Changing an antibody's contacts with a Eubacteriales protein

The target is a cytoplasmic protein from Eubacteriales, or possibly one domain of it: MKIKDLLPIGSIVRLQNGQKRLMITGVLQSKEDELDKQYDYLGILYPEGHIGGDFQYLFNHEDIDEIVFRGYEDQERQVFLNKLVGLYHQ

The starting binder is an antibody Fv with a heavy and a light chain: VH: EVQLLESGGGLVQPGGSLRLSCAASGFILDIFSMSWVRQAPGKGLEWVSTISYDGKTPYDAESVKGRFTISRDNSKNTLYLQMNSLRAEDTAVYYCAKDTDIDGAHRLSNDADPWGQGTLVTVSS VL: QSALTQPRSVSGSPGQSVTISCTGTRSDLGSRASLSWYQQHPGKAPKVIIYDASFRPSGVPDRFSGSKSGNTASLTISGLQAEDEADYYCSAYTRNIRLFGGGTKVTVL

A model of the two together, with the target as the first chain:
């Protein structure tokens, strides 16, 4: 998965075999106890939004079955992605 | 505190019917898939059925397909299992469990998912 | 017939470590599966002691640890105590089904 191909935050997705939708709220995230294992995305429940720390989900781009809505993109986001490419050499 | 309470078990003859209920408290049921799991006396745990968060899509073990119907009423925060054409091998303690309708994802939280204490179903002449 | 394979029994003396293996297919125990371990004492409901392969719920002693690599998961009980004598089940949730191993009886000698 290349960093340039990450979905923007605010994207709404549905994962393979699942029916509940998620909204992407973060990228390139790890669990606190497994810092050497990185996931492409952090998501929260749609439409509920942030309803507590217990309802945050880590997943990868290959887990996505449907992109229901692609989030907002602009130049500021592109600058952010370029910084990530530099940090992760991808 | 998150709690699940199963009820509706009892003694029933082969070929009979029984309806189990699972009352949920301390969490909103309608964002999770929910499952029934059973354990026959002296045996291991066996998955029975799962229903999607919105109640529209059931998944059944082959051993119960066509005989058992899982359902939910999200307005009452309650899960059901309608058991028809009961057989002796259906004798078990039945547990309800919270599962996920988000397959392949990993929760960030370290909280345990709840199980109930179970309800006993005995199918005997 | 269990979808996940566990040893039937393991034993150890107090203070020793025991390890319970759990194996399955890639579709059952691969990267998309949510792996849990349950402890069950006689006459009691199962209790979650490990979820998502390696996390302990609040109140579970740190002598219980879990790991998963490829299609194999392990539960290790270190510093074995008499109260650890119970049945242990691995479980995998994926594809809208909850699979179980056949269970392992842990005996404390």
């Amino acid at each position: 998965m290349k960093i340039k191909d990450l979905l923007p935050i605010g994207s709404i997705v549905r994962l393979q075999n699942g029916q509940k939708r998620l909204m992407i709220t973060g990228v390139l995230q790890s669990k606190e106890d497994e810092l050497d294992k990185q996931y492409d995305y952090l998501g929260i429940l749609y439409p509920e939004g942030h309803i507590g720390g217990d309802f945050q989900y880590l997943f990868n781009h290959e887990d996505i079955d449907e992109i229901v809505f692609r989030g907002y993109e602009d130049q500021e986001r592109q600058v952010f992605l370029n910084k990530l490419v530099g940090l992760y050499h991808q | 505190e998150v709690q699940l309470l199963e009820s509706g078990g009892g003694l029933v003859q082969p070929g009979g019917s029984l309806r189990l209920s699972c009352a949920a408290s301390g969490f909103i049921l309608d964002i999770f898939s929910m499952s029934w799991v059973r354990q026959a006396p002296g045996k291991g745990l066996e998955w029975v059925s799962t229903i999607s968060y919105d109640g529209k899509t059931p998944y059944d073990a082959e051993s119960v397909k066509g005989r058992f119907t899982i359902s939910r009423d999200n307005s009452k925060n309650t899960l059901y299992l309608q058991m028809n054409s009961l057989r002796a091998e259906d004798t078990a303690v039945y547990y309800c469990a919270k599962d996920t309708d988000i397959d392949g994802a990993h929760r960030l939280s370290n909280d345990a998912d709840p199980w109930g204490q179970g309800t006993l179903v005995t199918v005997s002449s | 017939q269990s979808a996940l394979t566990q040893p039937r029994s393991v034993s150890g003396s107090p203070g020793q470590s025991v390890t319970i293996s759990c194996t399955g297919t890639r579709s059952d125990l691969g990267s998309r599966a949510s792996l849990s371990w349950y402890q069950q004492h006689p006459g009691k409901a199962p209790k979650v002691i490990i979820y998502d392969a390696s996390f302990r719920p609040s109140g579970v002693p740190d002598r219980f640890s879990g790991s998963k690599s490829g299609n194999t998961a392990s539960l290790t009980i270190s510093g074995l105590q008499a109260e650890d004598e119970a049945d242990y089940y691995c479980s995998a949730y994926t594809r809208n089904i909850r699979l179980f191993g056949g269970g392992t009886k842990v005996t404390v000698l």

Every structure and binding outcome described here is a prediction from a modeled complex, and none is measured. Numbering is sequential along each chain, and antibody residues are always marked heavy or light.

The site is built mainly from strands and loops. Heavy CDR-H3 stretches across it, with heavy I102 against target L15, K20, L22 and Y57, and heavy H106 and L108 forming backbone hydrogen bonds with target L58 and Q56. CDR-H1 meets target L45 and F55, and CDR-H2 meets target Q19 and K20. The light chain reaches target Q16, N17 and D63 in one area and target K31 and D33 in another. Each design is made from, and compared with, the parent sequence, meaning the best one so far.

The first design combines heavy D54S with light N96K, and the predicted effect is negative. In CDR-H2, heavy D54 has no steady contact, and the serine only grazes target Q19. In CDR-L3, the lysine keeps the asparagine's hydrogen bond to the backbone of target N17. Light R32 gains a bond to the target E62 backbone, but heavy D101 loosens its hold on target Q19 and heavy R107 loses its bond to the target D54 backbone. These CDR-H3 losses may explain the result, though neither change can be singled out.

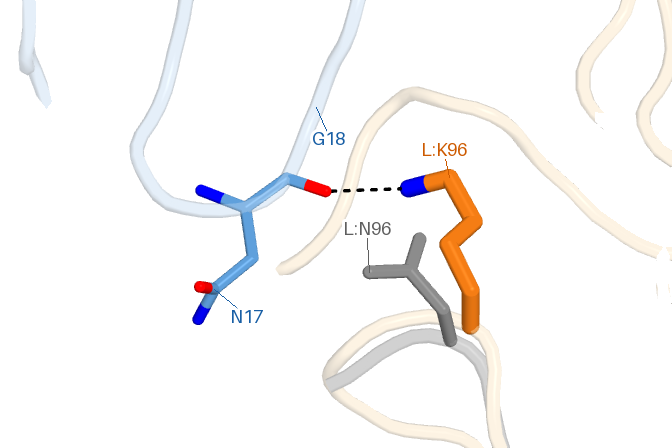
Light N96K near target N17 and G18, with the old side chain in gray, the new one in orange and target residues in blue. Throughout, dashed lines are the polar contacts of just the one model drawn; the text goes by what most predictions agree on, which may be fewer bonds.

Heavy Y53P together with heavy D101N is predicted to impair binding. In the parent sequence, heavy Y53 rests against target Q19 and K20, and heavy D101 hydrogen bonds to their backbone. The new complex cannot be modeled reliably, so its contacts are unknown. Proline removes an aromatic surface and restricts the backbone, while asparagine removes a charge, and either could matter.

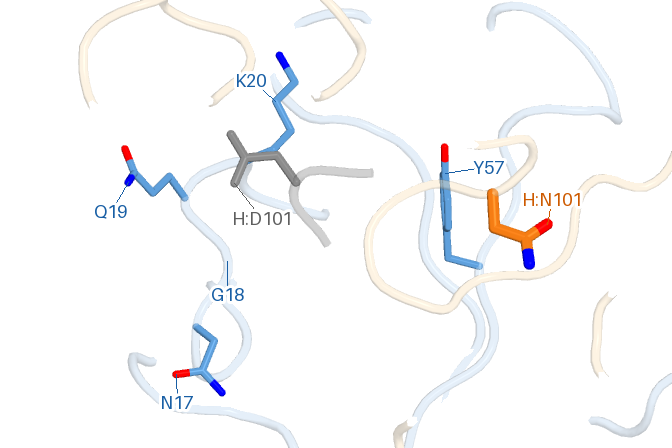
Heavy D101N, laid onto the earlier design's pose, near target N17, Q19, K20 and Y57.

For light R32T with light F55Y, the predicted effect is negative. Light R32, in CDR-L1, normally bonds to the target Q16 backbone and forms a salt bridge with target D63. Light F55, in CDR-L2, lies against target K31 and D33. The placement of this design is too uncertain to read new contacts. A short, neutral threonine cannot supply the salt bridge, but the tyrosine may also contribute.

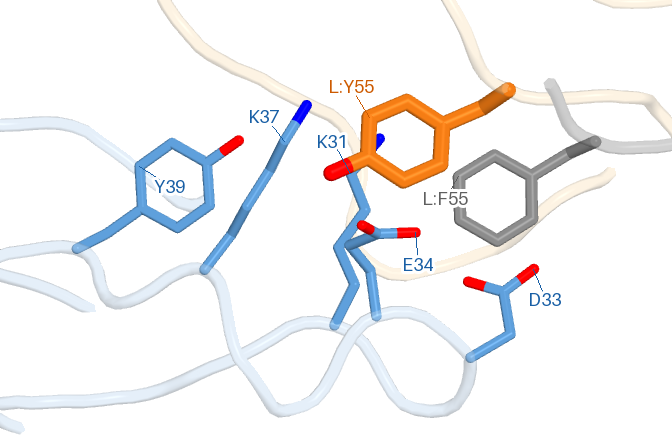
Light F55Y near target K31, D33, E34 and Y39.

Heavy Y53W leaves predicted binding about the same. Tryptophan covers target Q19 and K20 just as tyrosine does, which suggests that either ring gives these long side chains enough surface to lie on. The tyrosine stays.

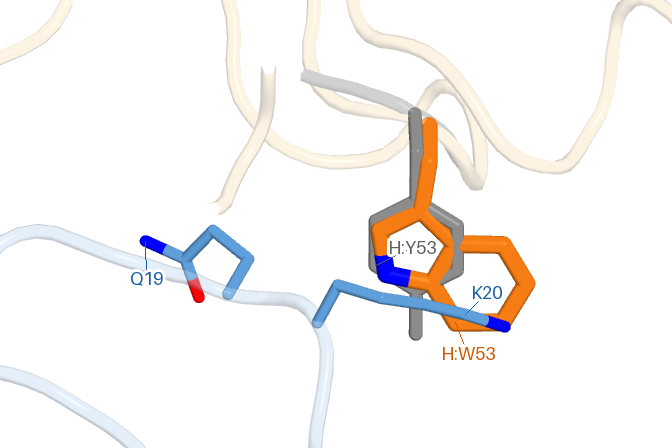
Heavy Y53W beside target Q19 and K20.

The predicted effect of heavy L108M is neutral. Methionine keeps the backbone bond to target Q56 and the packing against target Q56 and L58, while trading contact with target K31 for target L42. One medium-sized hydrophobic side chain seems to serve as well as the other, and the leucine is retained.

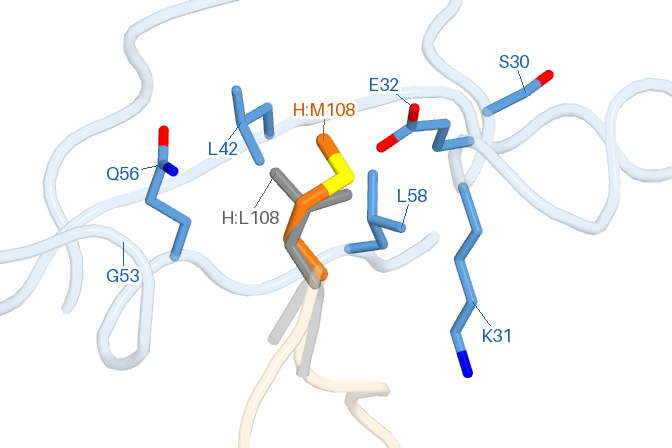
Heavy L108M among target K31, L42, Q56 and L58.

Heavy I28Y is predicted to improve binding. Neither residue at this CDR-H1 position touches the target consistently, so the contacts do not explain the gain. An effect on the shape of the loop is possible. This design becomes the parent sequence.

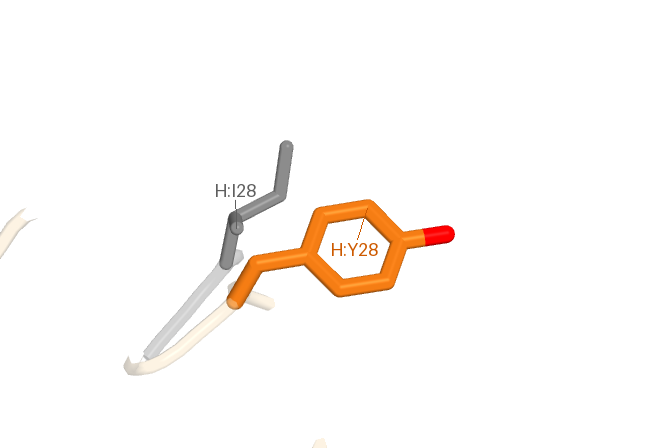
Heavy I28Y, with no target residue close enough to be drawn.

With heavy H106V, predicted binding is essentially unchanged. Valine, like histidine, packs against target Y39 and makes the backbone bond to target L58. That bond uses no side-chain atoms, which may be why the ring is dispensable. The parent sequence keeps its histidine.

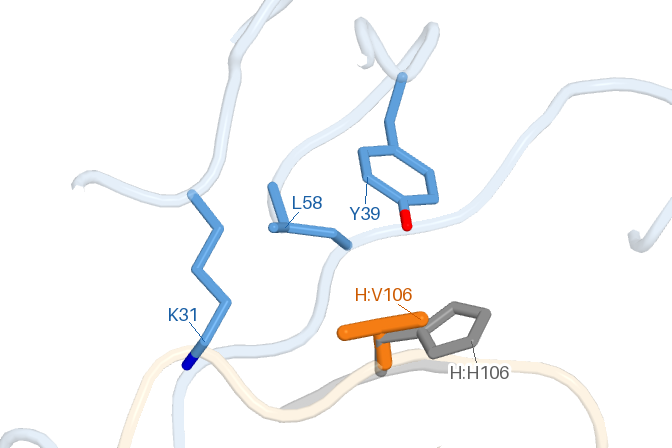
Heavy H106V near target K31, Y39 and L58.

Heavy G104A has a negative predicted effect. The glycine brushes target D63, whereas alanine has no steady contact, and light R32 loses its bond to the target Q16 backbone. Glycine can adopt backbone angles that other residues resist, so even a methyl group may disturb this part of CDR-H3.

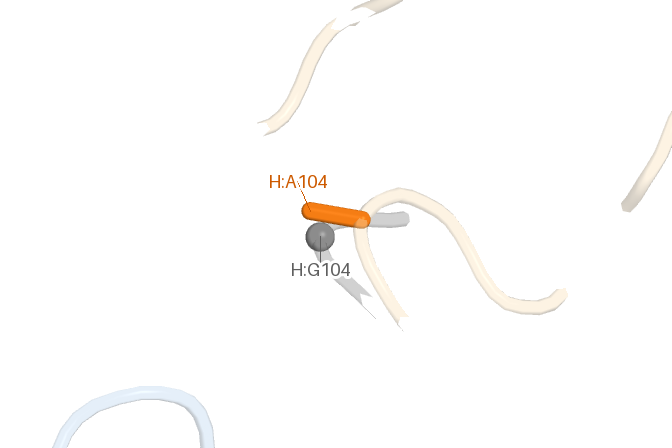
Heavy G104A, with no target residue near enough to be shown.

Next door, heavy D103I is predicted to impair binding. Aspartate both touches target N17 and hydrogen bonds to it, while isoleucine can only touch it. Also lost are the bonds from heavy D101 to the target Q19 backbone and from light R32 to target Q16, along with the salt bridge between light D52 and target K31. New bonds from heavy L108 and N110 to target K31, and from heavy N110 to target D33, evidently do not compensate. Target N17 seems to prefer a polar partner.

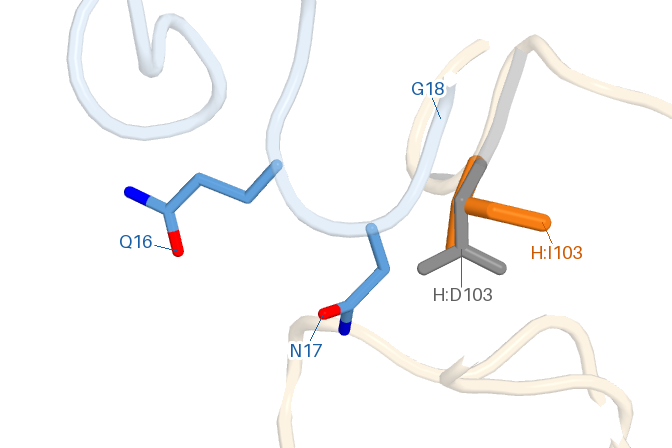
Heavy D103I beside target Q16, N17 and G18.

Pairing heavy Y59H with heavy H106M gives a negative predicted effect. Heavy Y59, in CDR-H2, lightly touches target N17 and Q19 in the parent sequence, and the shorter histidine makes no steady contact. Methionine preserves the contacts of heavy H106 and adds packing against target K31 and L58, but the salt bridge from light D52 to target K31 disappears. The methionine may crowd that lysine, although its effect cannot be separated from the loss of the tyrosine.

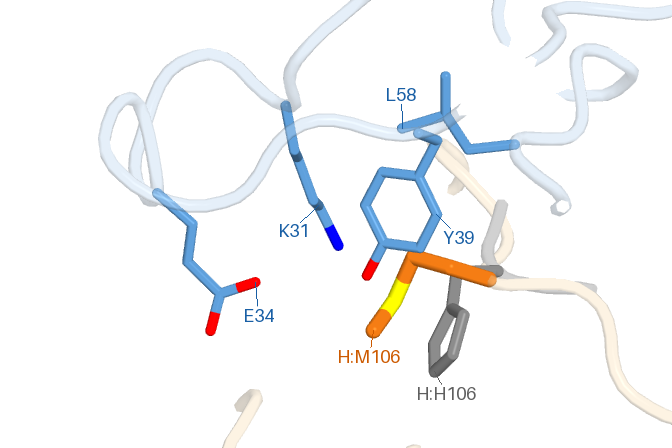
Heavy H106M near target K31, E34, Y39 and L58.

For heavy F32L with light R95K, the predicted effect is positive. In CDR-H1, leucine takes over phenylalanine's packing against target F55. In CDR-L3, lysine keeps the positive charge but only skims target N17, which arginine lies firmly against. Heavy I102 also loses contact with target L15. The contacts offer no clear reason for the gain, and the credit belongs to the pair. Both changes enter the parent sequence.

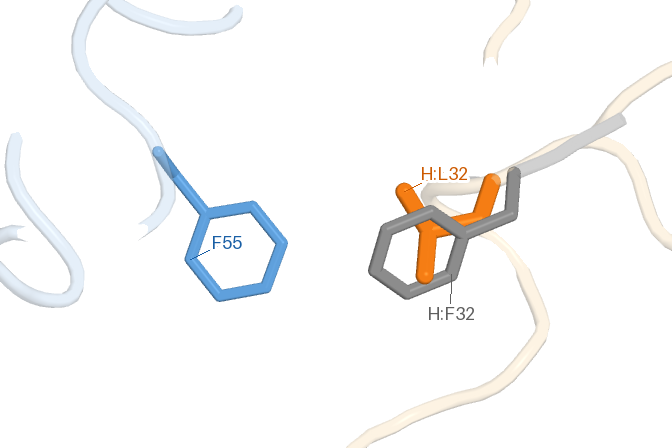
Heavy F32L beside target F55.

Heavy L32F with heavy S52T is predicted to impair binding severely. The restored phenylalanine meets target F55 as leucine does, and threonine presses on target Q19, which serine only grazes. Target K31 loses its salt bridge to light D52 and instead bonds to heavy N110 and light Y51. The extra bulk may shift the antibody on the site. Since phenylalanine is present in earlier parent sequences, threonine is a suspect, but it is not tested alone.

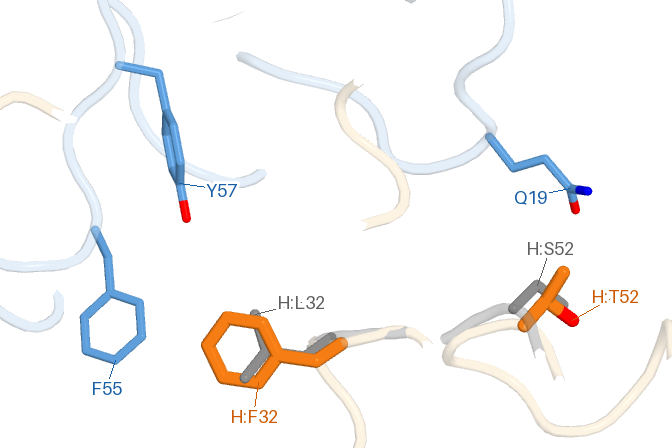
Heavy L32F and heavy S52T near target Q19, F55 and Y57.

The predicted effect of heavy I102V is negative. Valine, one carbon smaller, still reaches target L22 and Y57 but no longer target K20. Hydrogen bonds are lost from heavy Y59 to target Q19, heavy D103 to target N17 and light R32 to target Q16, while heavy L108 and N110 gain bonds around target K31 and D33. Isoleucine probably fills this hydrophobic patch better and so steadies the polar contacts nearby.

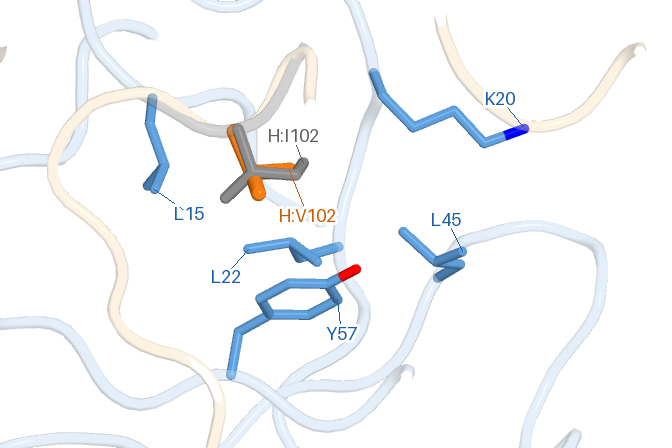
Heavy I102V among target L15, K20, L22, L45 and Y57.

Together, heavy D101S and heavy L108E are predicted to impair binding. Serine loses the aspartate's backbone bond to target Q19. Glutamate keeps the backbone bond and packing with target Q56 but gives up leucine's contacts with target K31 and L58. A charge is likely a poor match for target L58, which would fit the tolerance of methionine at this position, though the serine may share the cost.

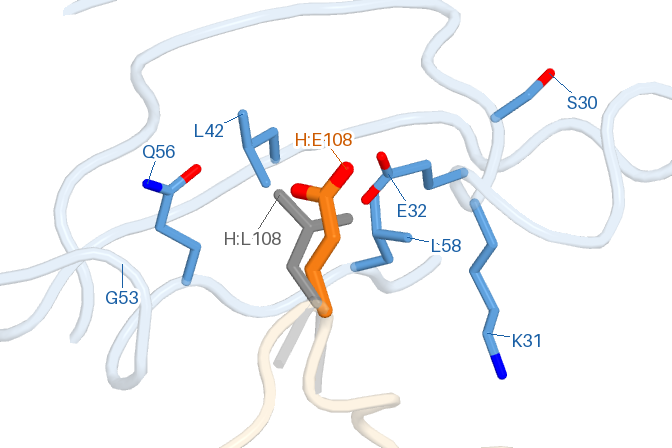
Heavy L108E among target K31, E32, L42, Q56 and L58.

Light F55H is predicted to improve binding. Phenylalanine lies against target K31, D33 and E34 but cannot hydrogen bond to them. Histidine still packs against target K31 and now hydrogen bonds to both it and target D33, while heavy L32 gains contact with target L45. A compact ring that can donate and accept hydrogen bonds appears to suit this charged loop. The change is carried forward.

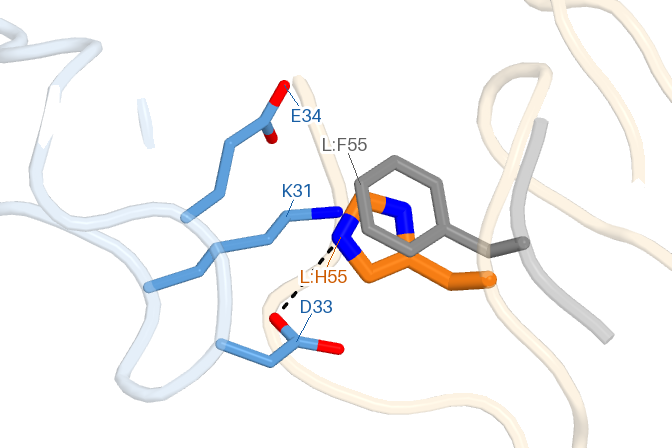
Light F55H beside target K31, D33 and E34.

On this parent sequence, heavy Y53W again makes little predicted difference. Tryptophan keeps tyrosine's contact with target K20 but loses target Q19, and light H55 picks up contact with target E34. The larger ring brings no evident advantage, so the tyrosine remains.

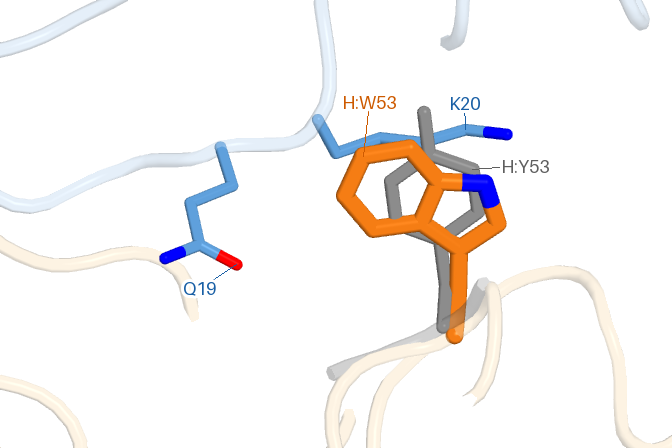
Heavy Y53W next to target Q19 and K20.

The best design carries heavy I28Y, heavy F32L, light R95K and light F55H. It is predicted to bind far better than the starting antibody, and its interface is modeled with confidence.

Its sequence is: VH: EVQLLESGGGLVQPGGSLRLSCAASGFYLDILSMSWVRQAPGKGLEWVSTISYDGKTPYDAESVKGRFTISRDNSKNTLYLQMNSLRAEDTAVYYCAKDTDIDGAHRLSNDADPWGQGTLVTVSS VL: QSALTQPRSVSGSPGQSVTISCTGTRSDLGSRASLSWYQQHPGKAPKVIIYDASHRPSGVPDRFSGSKSGNTASLTISGLQAEDEADYYCSAYTKNIRLFGGGTKVTVL

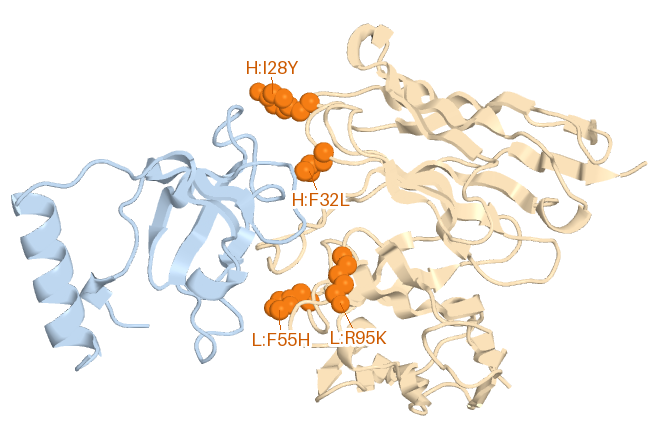
The whole final complex, with the target in pale blue, the antibody in pale orange and the side chains that differ from the start as orange spheres.

For this target, the predictions favor keeping CDR-H3 intact as the center of the interface. That means isoleucine at heavy 102 against target L22 and Y57, a hydrogen-bonding aspartate at heavy 103 for target N17, and glycine at heavy 104. Heavy 106 and 108 supply backbone bonds to target L58 and Q56 and allow some freedom, with histidine or valine at the first and leucine or methionine at the second.

Around that center, the predictions favor hydrophobic side chains at heavy 31 and 32 for target L45 and F55, an aromatic ring at heavy 53 over target K20, and histidine at light 55 for target K31 and D33. Tyrosine at heavy 28 helps without a direct contact, and leucine at heavy 32 is supported as a pair with lysine at light 95. The salt bridges from light R32 to target D63 and from light D52 to target K31 appear worth preserving.

The predictions argue against shrinking heavy I102, making heavy D103 hydrophobic or adding a side chain at heavy G104. Less certainly, because these changes come in pairs, they also argue against replacing heavy D101, putting a negative charge at heavy 108 or enlarging heavy S52. New hydrogen bonds alone are a poor guide, since several designs gain them while losing established ones and are predicted to bind less well.